Mutating a nanobody against a Yersinia carboxymuconolactone decarboxylase-like protein

The target, a Yersinia protein with a carboxymuconolactone decarboxylase-like domain, has this sequence, which may cover only one domain: MVEQRLYFSKLSPATYEALVSASMSLDKSSLPKMLIELIFMRVSQINGCAFCLDMHGKFLRNHGFDNAKMDVIAGWKLSNLFSEAERAALDWAEAVTHITTSGTPDSTFNALKAHFTDTQISDLTFAISIMNAFNRLAVSLRQ

The starting nanobody is: QVQLQESGGGLVQPGGSLRLSCAASGTDYGLKYGGWYRQAPGKERELVASIFYYAWPNYAESVEGRFTISRDNVKNTLYLQMNSLKPEDTAMYYCRDRQTGSWGQGTQVTVSS

This is the structural model for those sequences.
């Protein structure tokens, strides 16, 4: 087991609580909760957050997410197990997570409009951003 | 709305241990942001421990090192392991779903020789 560097939730409690509150506000989104959790899982795979992968994987499986679909999330581009809405959201999640290299292409963004309202796209982008924030904290401070 | 039921309270001697449980029902998603609170007679209710999902537990200074909060994702159950109990830990203990603001009815912990 890799040794924890700093216990950020205890050391920076006000900032941690604010980030938790932002995350919990997504429960009010009209985005399907299982879509948000799918996005959390994919972002956590990209960032290599073992702690977050365990958390969100357990959440998905405990709420009926299919194991075969779980196994192929990273290969979603070549899988027929994901709806067109899920594929658009996954593509956006990858683009936003890799923002320094992807350039968040117009084609990836515009594909979202076939499936999501402007408010839902905003919420999706917040979900991706918040998960990246938690991943960065957990990975860098070795939770 | 989530329904919360605490259990595990009781009378224990100083230095003893108790494990409190809080079962969430009425939803599959209860206690994602869960907390244990306590209220001694004549005192305000205070946060004892909190946990987000299954991670990053925080504790009141007075219980740090003696109490451990945890959550069972499968059972949707929040736990508080209380070790090295002291008379000042005597209180009614409440489970809270911190997202919805819902409370359990409480379980009494009494530490006395």
């Amino acid at each position: 087991m890799v040794e924890q560097r700093l216990y950020f939730s205890k050391l920076s409690p006000a900032t941690y609580e604010a980030l938790v509150s932002a995350s919990m506000s997504l429960d009010k989104s009209s985005l399907p909760k299982m879509l948000i959790e799918l996005i959390f899982m994919r972002v956590s795979q990209i960032n290599g957050c073992a702690f977050c992968l365990d958390m969100h994987g357990k959440f998905l499986r405990n709420h009926g997410f299919d194991n075969a679909k779980m196994d192929v999330i990273a290969g979603w581009k070549l899988s027929n197990l994901f709806s067109e809405a899920e594929r658009a959201a996954l593509d956006w999640a990858e683009a936003v997570t890799h923002i320094t290299t992807s350039g968040t292409p117009d084609s990836t963004f515009n594909a979202l409009k076939a499936h999501f309202t402007d408010t839902q796209i905003s919420d999706l982008t917040f979900a991706i951003s918040i998960m990246n924030a938690f991943n960065r904290l957990a990975v860098s401070l070795r939770q | 709305q989530v329904q919360l039921q605490e259990s595990g309270g009781g009378l224990v001697q100083p230095g003893g241990s108790l494990r409190l449980s809080c079962a969430a029902s009425g939803t599959d998603y209860g206690l994602k942001y869960g907390g244990w609170y306590r209220q001694a007679p004549g005192k305000e209710r205070e946060l004892v421990a909190s946990i987000f999902y299954y991670a990053w537990p925080n504790y009141a200074e007075s219980v740090e090192g003696r109490f451990t909060i945890s959550r069972d994702n499968v059972k949707n159950t929040l736990y508080l392991q209380m070790n090295s109990l002291k008379p000042e830990d005597t209180a009614m203990y409440y489970c809270r779903d911190r997202q919805t603001g819902s409370w359990g009815q409480g379980t009494q912990v009494t530490v006395s020789s």

The site is mostly helical. The target's Phe8, Tyr16, Val20, Met24, Phe51, Met55, Phe59 and Phe134 offer nonpolar surface, mixed with charged residues such as Glu17, Lys33, Glu37 and Asp54. Every structure and binding effect here comes from computation, not experiment. Numbering is sequential along each chain, not by an antibody scheme. All mutations are in the binder, and each mutant is compared with the parent sequence, the best design so far.

What happens with Phe52→Ile in CDR2 and Gln99→Trp in CDR3? Computed binding goes down. Ile52 keeps the target's Val20 and Phe134 but lets go of Met24, while Trp99 extends beyond Met24 to Asp27 and Lys28. The binder's Tyr53 also loses its hydrogen bond to the target's Glu37. Either mutation could be responsible.

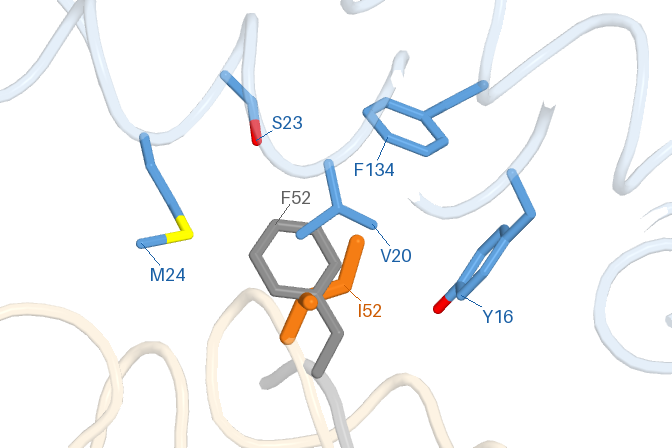
Phe52→Ile near the target's Val20, Met24 and Phe134, with the old side chain gray, the new one orange and target residues blue. These views use one predicted model apiece and draw its polar contacts as dashes; the description keeps to bonds found in a majority of the models.

How does Tyr29→Arg in CDR1 fare alongside Tyr54→Glu in CDR2? Computed binding holds steady. Arg29 gives up packing against the target's Phe59 and His63 for a salt bridge with Asp27. Glu54 leaves the target's Met55 and sits near the like charge of Asp54. Gains and losses may cancel, and the parent stays.

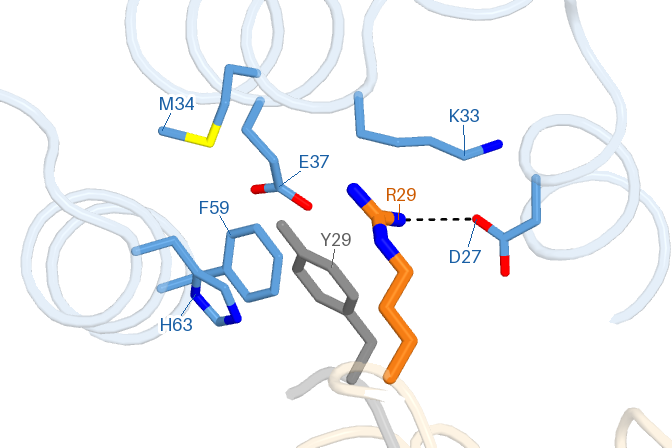
Tyr29→Arg near the target's Asp27, Lys33, Phe59 and His63.

What does Trp56→Ile do in CDR2? It is expected to reduce affinity, and the complex can no longer be modelled reliably. Tryptophan lay against the target's Phe8, Tyr16, Phe51, Met55 and Phe134. A short, branched isoleucine probably cannot span that broad patch.

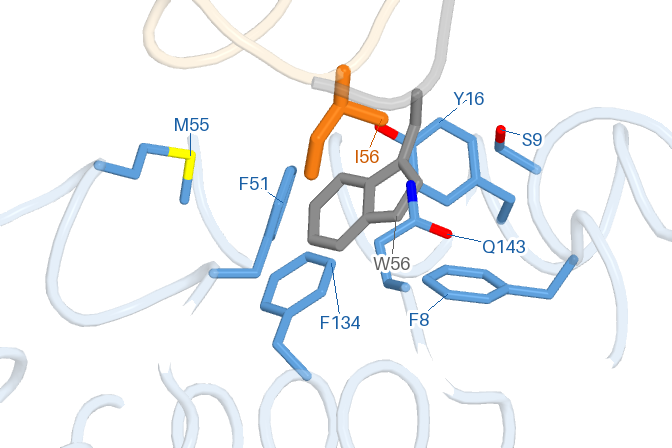
Trp56→Ile near the target's Phe8, Tyr16, Phe51 and Phe134.

What about Tyr29→Leu with Asn58→Gly in CDR2? Computed binding drops sharply, leaving no dependable placement. Tyr29 rested on the target's Lys33, Phe59 and His63, and Asn58 hydrogen-bonded to Ser9. Glycine has no side chain to make those bonds, but the two effects cannot be separated.

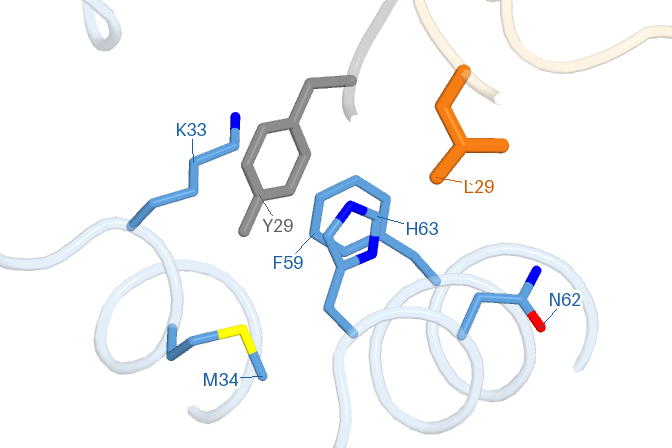
Tyr29→Leu near the target's Lys33, Phe59 and His63.

Does Tyr53→Arg in CDR2 make a difference? Predicted affinity is essentially unchanged, so tyrosine stays. A salt bridge replaces the hydrogen bond to the target's Glu37, and packing continues with Met55 but not His56. Both side chains are long and have polar tips, which may make them interchangeable here.

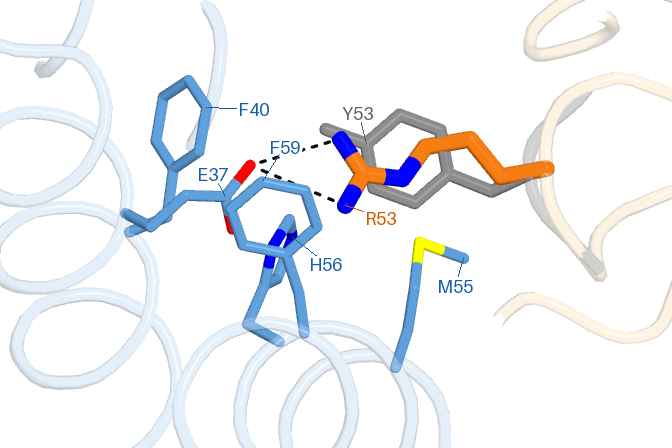
Tyr53→Arg near the target's Glu37, Met55 and His56.

What follows from Lys32→Leu in CDR1? Computed binding goes up, and this mutant becomes the parent sequence. Leucine keeps the target's Phe59, though it loses Met24 and the salt bridge to Asp27. The binder's Tyr53 gains a hydrogen bond to the target's Lys33. Removing a positive charge near that lysine and a nonpolar ring may outweigh the lost ion pair.

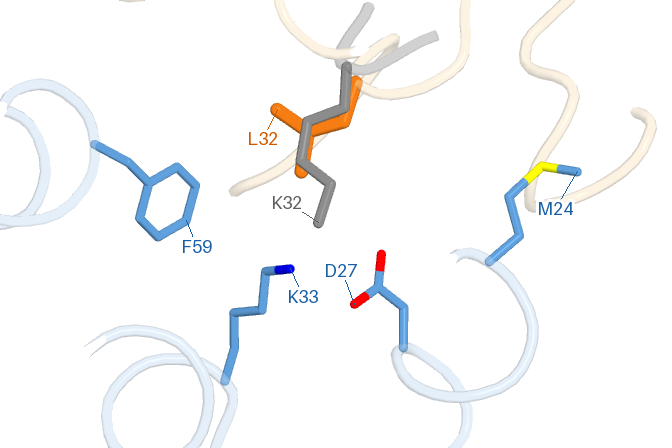
Lys32→Leu near the target's Met24, Asp27, Lys33 and Phe59.

How do Leu32→Met and Arg98→Lys, the latter in CDR3, compare? Computed binding stays about level, and neither is kept. Met32 reaches the target's Met24 as well as Phe59, whereas Lys98 only grazes Glu17, with which arginine formed a salt bridge. Extra packing may offset the missing charge pair.

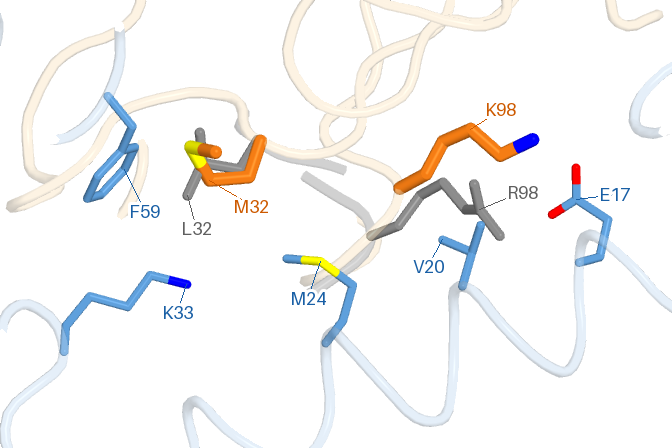
Leu32→Met and Arg98→Lys near the target's Glu17, Met24 and Phe59.

What comes of Leu32→Ile with Tyr33→Ser in CDR1? The pair is expected to reduce affinity greatly, and the binder's position becomes uncertain. Leu32 touched the target's Phe59, while Tyr33 covered Val20 and Met24 and hydrogen-bonded to Ser23 and Asp27. Losing that ring is the likelier cause, although isoleucine's different branching could contribute.

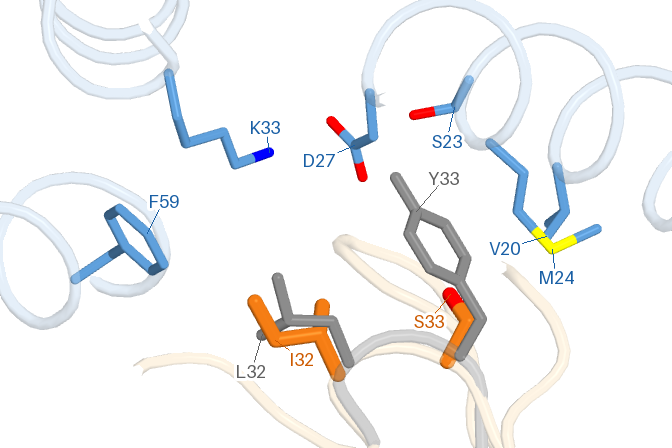
Leu32→Ile and Tyr33→Ser, laid onto the parent's pose, near the target's Val20, Ser23, Met24 and Phe59.

What is the effect of Tyr54→His with Trp56→Met? Together they are expected to enhance affinity, and both enter the parent sequence. His54 retains tyrosine's packing against the target's Met55 and Lys58 and adds a hydrogen bond to Asp54. Met56 keeps the target's Phe8, Tyr16 and Phe51, trading Phe134 for Tyr7. Its long, flexible chain may fit where isoleucine did not, though neither mutation can take sole credit.

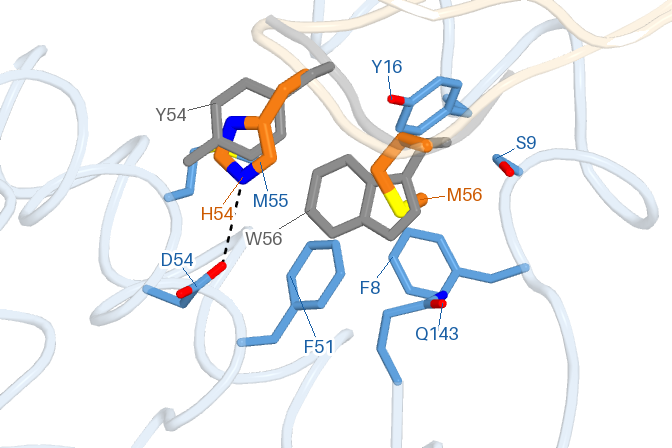
Tyr54→His and Trp56→Met near the target's Phe8, Tyr16, Phe51 and Asp54.

Where does Tyr53→Thr lead? Computed binding falls steeply. Tyrosine hydrogen-bonded to the target's Lys33 and Glu37 and lay against Met55, His56 and Phe59. Threonine only brushes the surface, and the binder's His54 loses its bond to the target's Asp54. A hydroxyl on so short a side chain apparently lacks the reach.

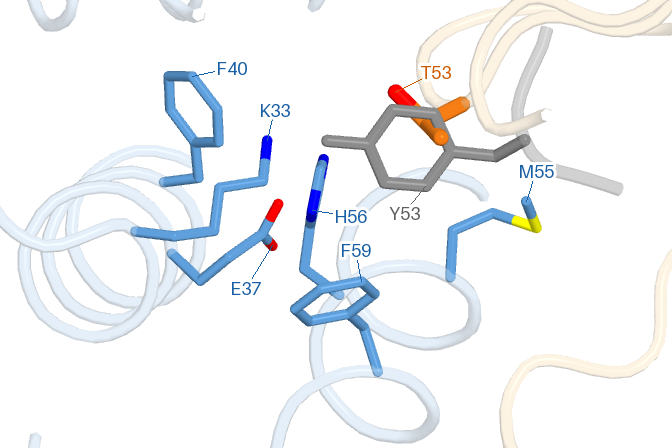
Tyr53→Thr near the target's Lys33, Glu37, Met55 and His56.

What if Leu32→Lys and Met56→Trp restore two starting residues? Computed binding goes down a long way. Lys32 regains the salt bridge to the target's Asp27 but leaves Phe59, and Trp56 recovers Phe134 but leaves Tyr7. The binder's Tyr53 loses its bond to the target's Lys33. This fits the earlier preference for leucine, but the share due to tryptophan is unknown.

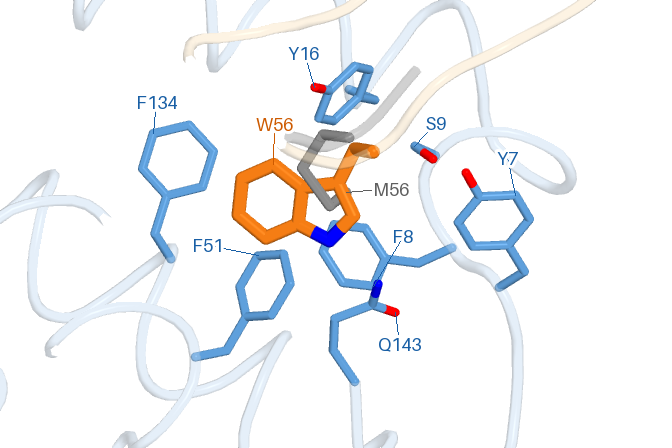
Met56→Trp near the target's Tyr7, Phe8, Tyr16 and Phe134.

How does Asp28→Glu in CDR1 combine with Phe52→Leu? A reduction in affinity is expected. The backbone hydrogen bond from position 28 to the target's His63 disappears, and Leu52 makes little contact where phenylalanine met the target's Met55 and Phe134. Both mutants lacking Phe52 suggest that its ring matters, although each carries another mutation.

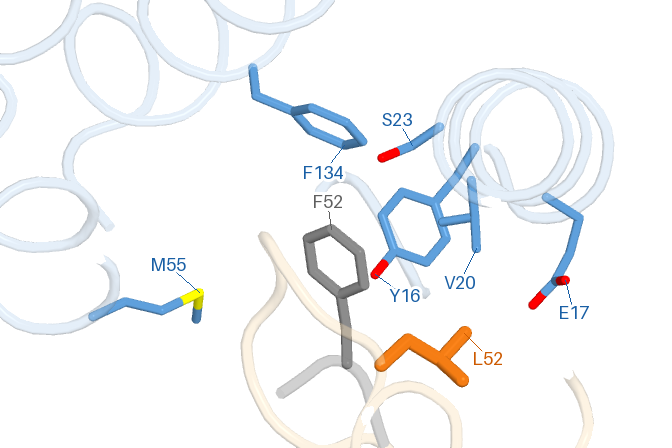
Phe52→Leu near the target's Tyr16, Glu17, Met55 and Phe134.

What does Tyr53→Leu bring? It is expected to reduce affinity substantially. Leucine still touches the target's Met55 but cannot hydrogen-bond to Lys33 or Glu37. Taken with threonine and arginine, this suggests that the position needs both length and a polar end.

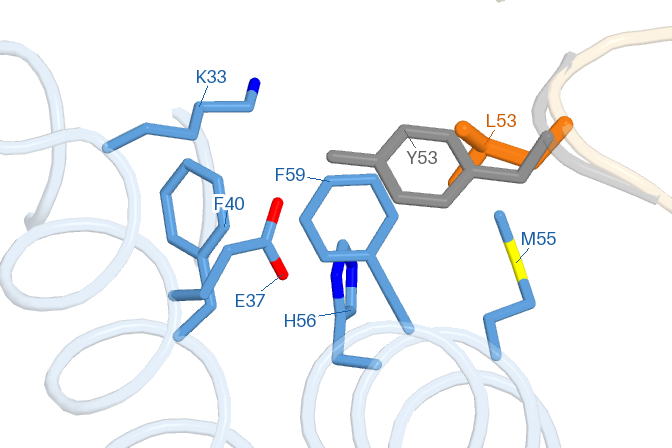
Tyr53→Leu near the target's Lys33, Glu37, Met55 and Phe59.

What results from Ala55→Tyr in CDR2? Computed binding declines. Tyrosine keeps alanine's contact with the target's Phe51, adds Met55 and hydrogen-bonds to Asp54. However, the binder's His54 loses those same two added partners, so the larger ring seems to displace its neighbor's interactions.

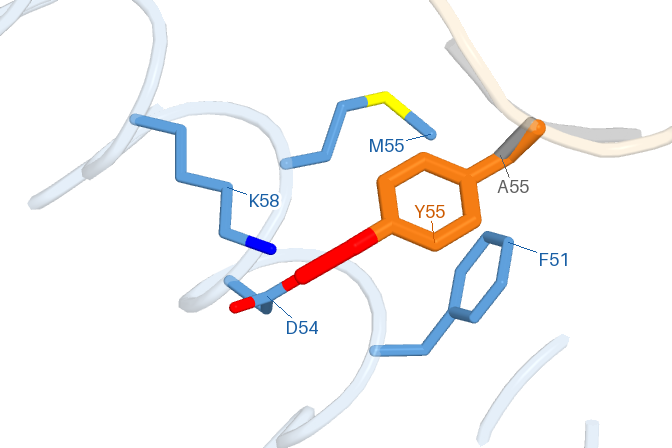
Ala55→Tyr near the target's Phe51, Asp54 and Met55.

How is Arg98→Tyr received? Computed binding plunges, and no trustworthy arrangement of the complex emerges. Neutral tyrosine cannot replace arginine's salt bridge with the target's Glu17. Since lysine was tolerated with little contact there, the ring's shape may matter as well as the lost charge.

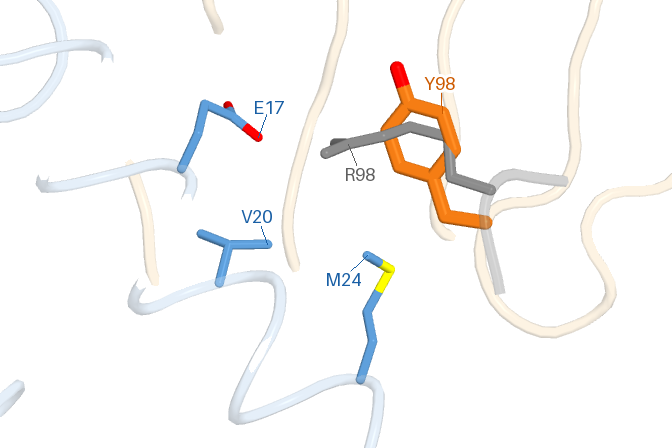
Arg98→Tyr, laid onto the parent's pose, near the target's Glu17, Val20 and Met24.

What about Arg98→Lys with Gln99→Gly? Computed binding rises, and both are carried forward. Lys98 preserves the salt bridge to the target's Glu17, while Gly99 gives up glutamine's hydrogen bond to the Met24 backbone and its packing against Asp27. The binder's Leu32 now reaches the target's Met24, and Tyr33 hydrogen-bonds to Glu17. Glycine may let the loops settle, but the contacts do not establish which mutation helps.

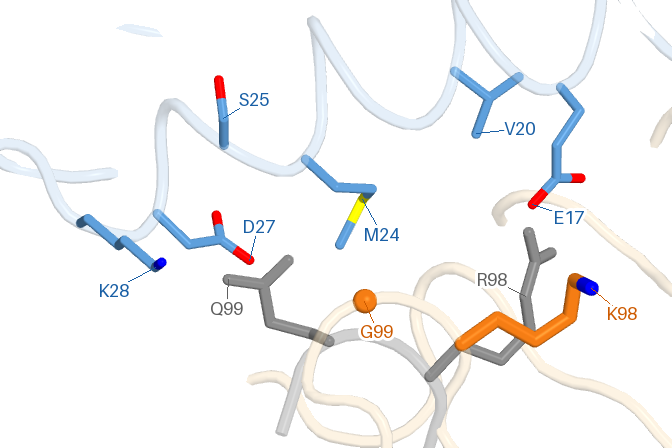
Arg98→Lys and Gln99→Gly near the target's Glu17, Met24 and Asp27.

That mutant is the best overall, combining Lys32→Leu, Tyr54→His, Trp56→Met, Arg98→Lys and Gln99→Gly. Its interface is modelled confidently, and its predicted binding is far stronger than at the start. Its sequence is: QVQLQESGGGLVQPGGSLRLSCAASGTDYGLLYGGWYRQAPGKERELVASIFYHAMPNYAESVEGRFTISRDNVKNTLYLQMNSLKPEDTAMYYCRDKGTGSWGQGTQVTVSS

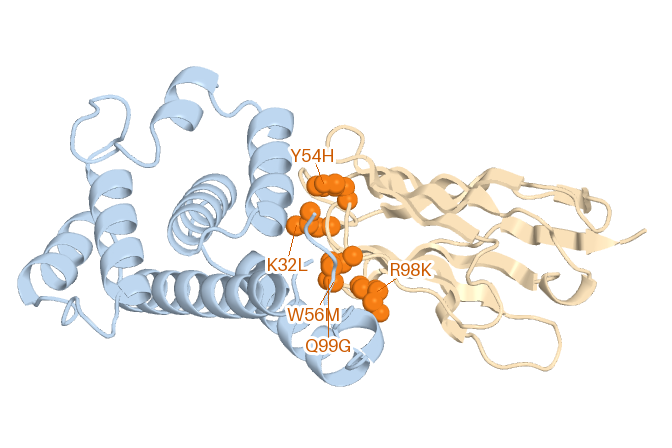
The whole final complex, with the target pale blue, the binder pale orange and side chains that differ from the start as orange spheres.

For this target, the predictions favor an interface centered on CDR2. Binder position 53 needs a long side chain with a polar tip, tyrosine or arginine, to reach the target's Glu37. Around it, the best design has Phe52 on nonpolar surface, His54 bonding to the target's Asp54, a small Ala55, and Met56 against the target's Phe8, Tyr16 and Phe51. Its Asn58 bonds to the target's Ser9.

In the other loops, the predictions favor a nonpolar residue at 32 against the target's Phe59, tyrosine at 33 over Val20 and Met24, and a positive charge at 98 facing Glu17, with lysine there doing best alongside Gly99. They argue against lysine at 32, short or purely nonpolar residues at 53, tyrosine at 55 or 98, and isoleucine at 56. Removing the rings at 33 or 52, or the side chain at 58, also looks risky, although those changes were only tried in pairs.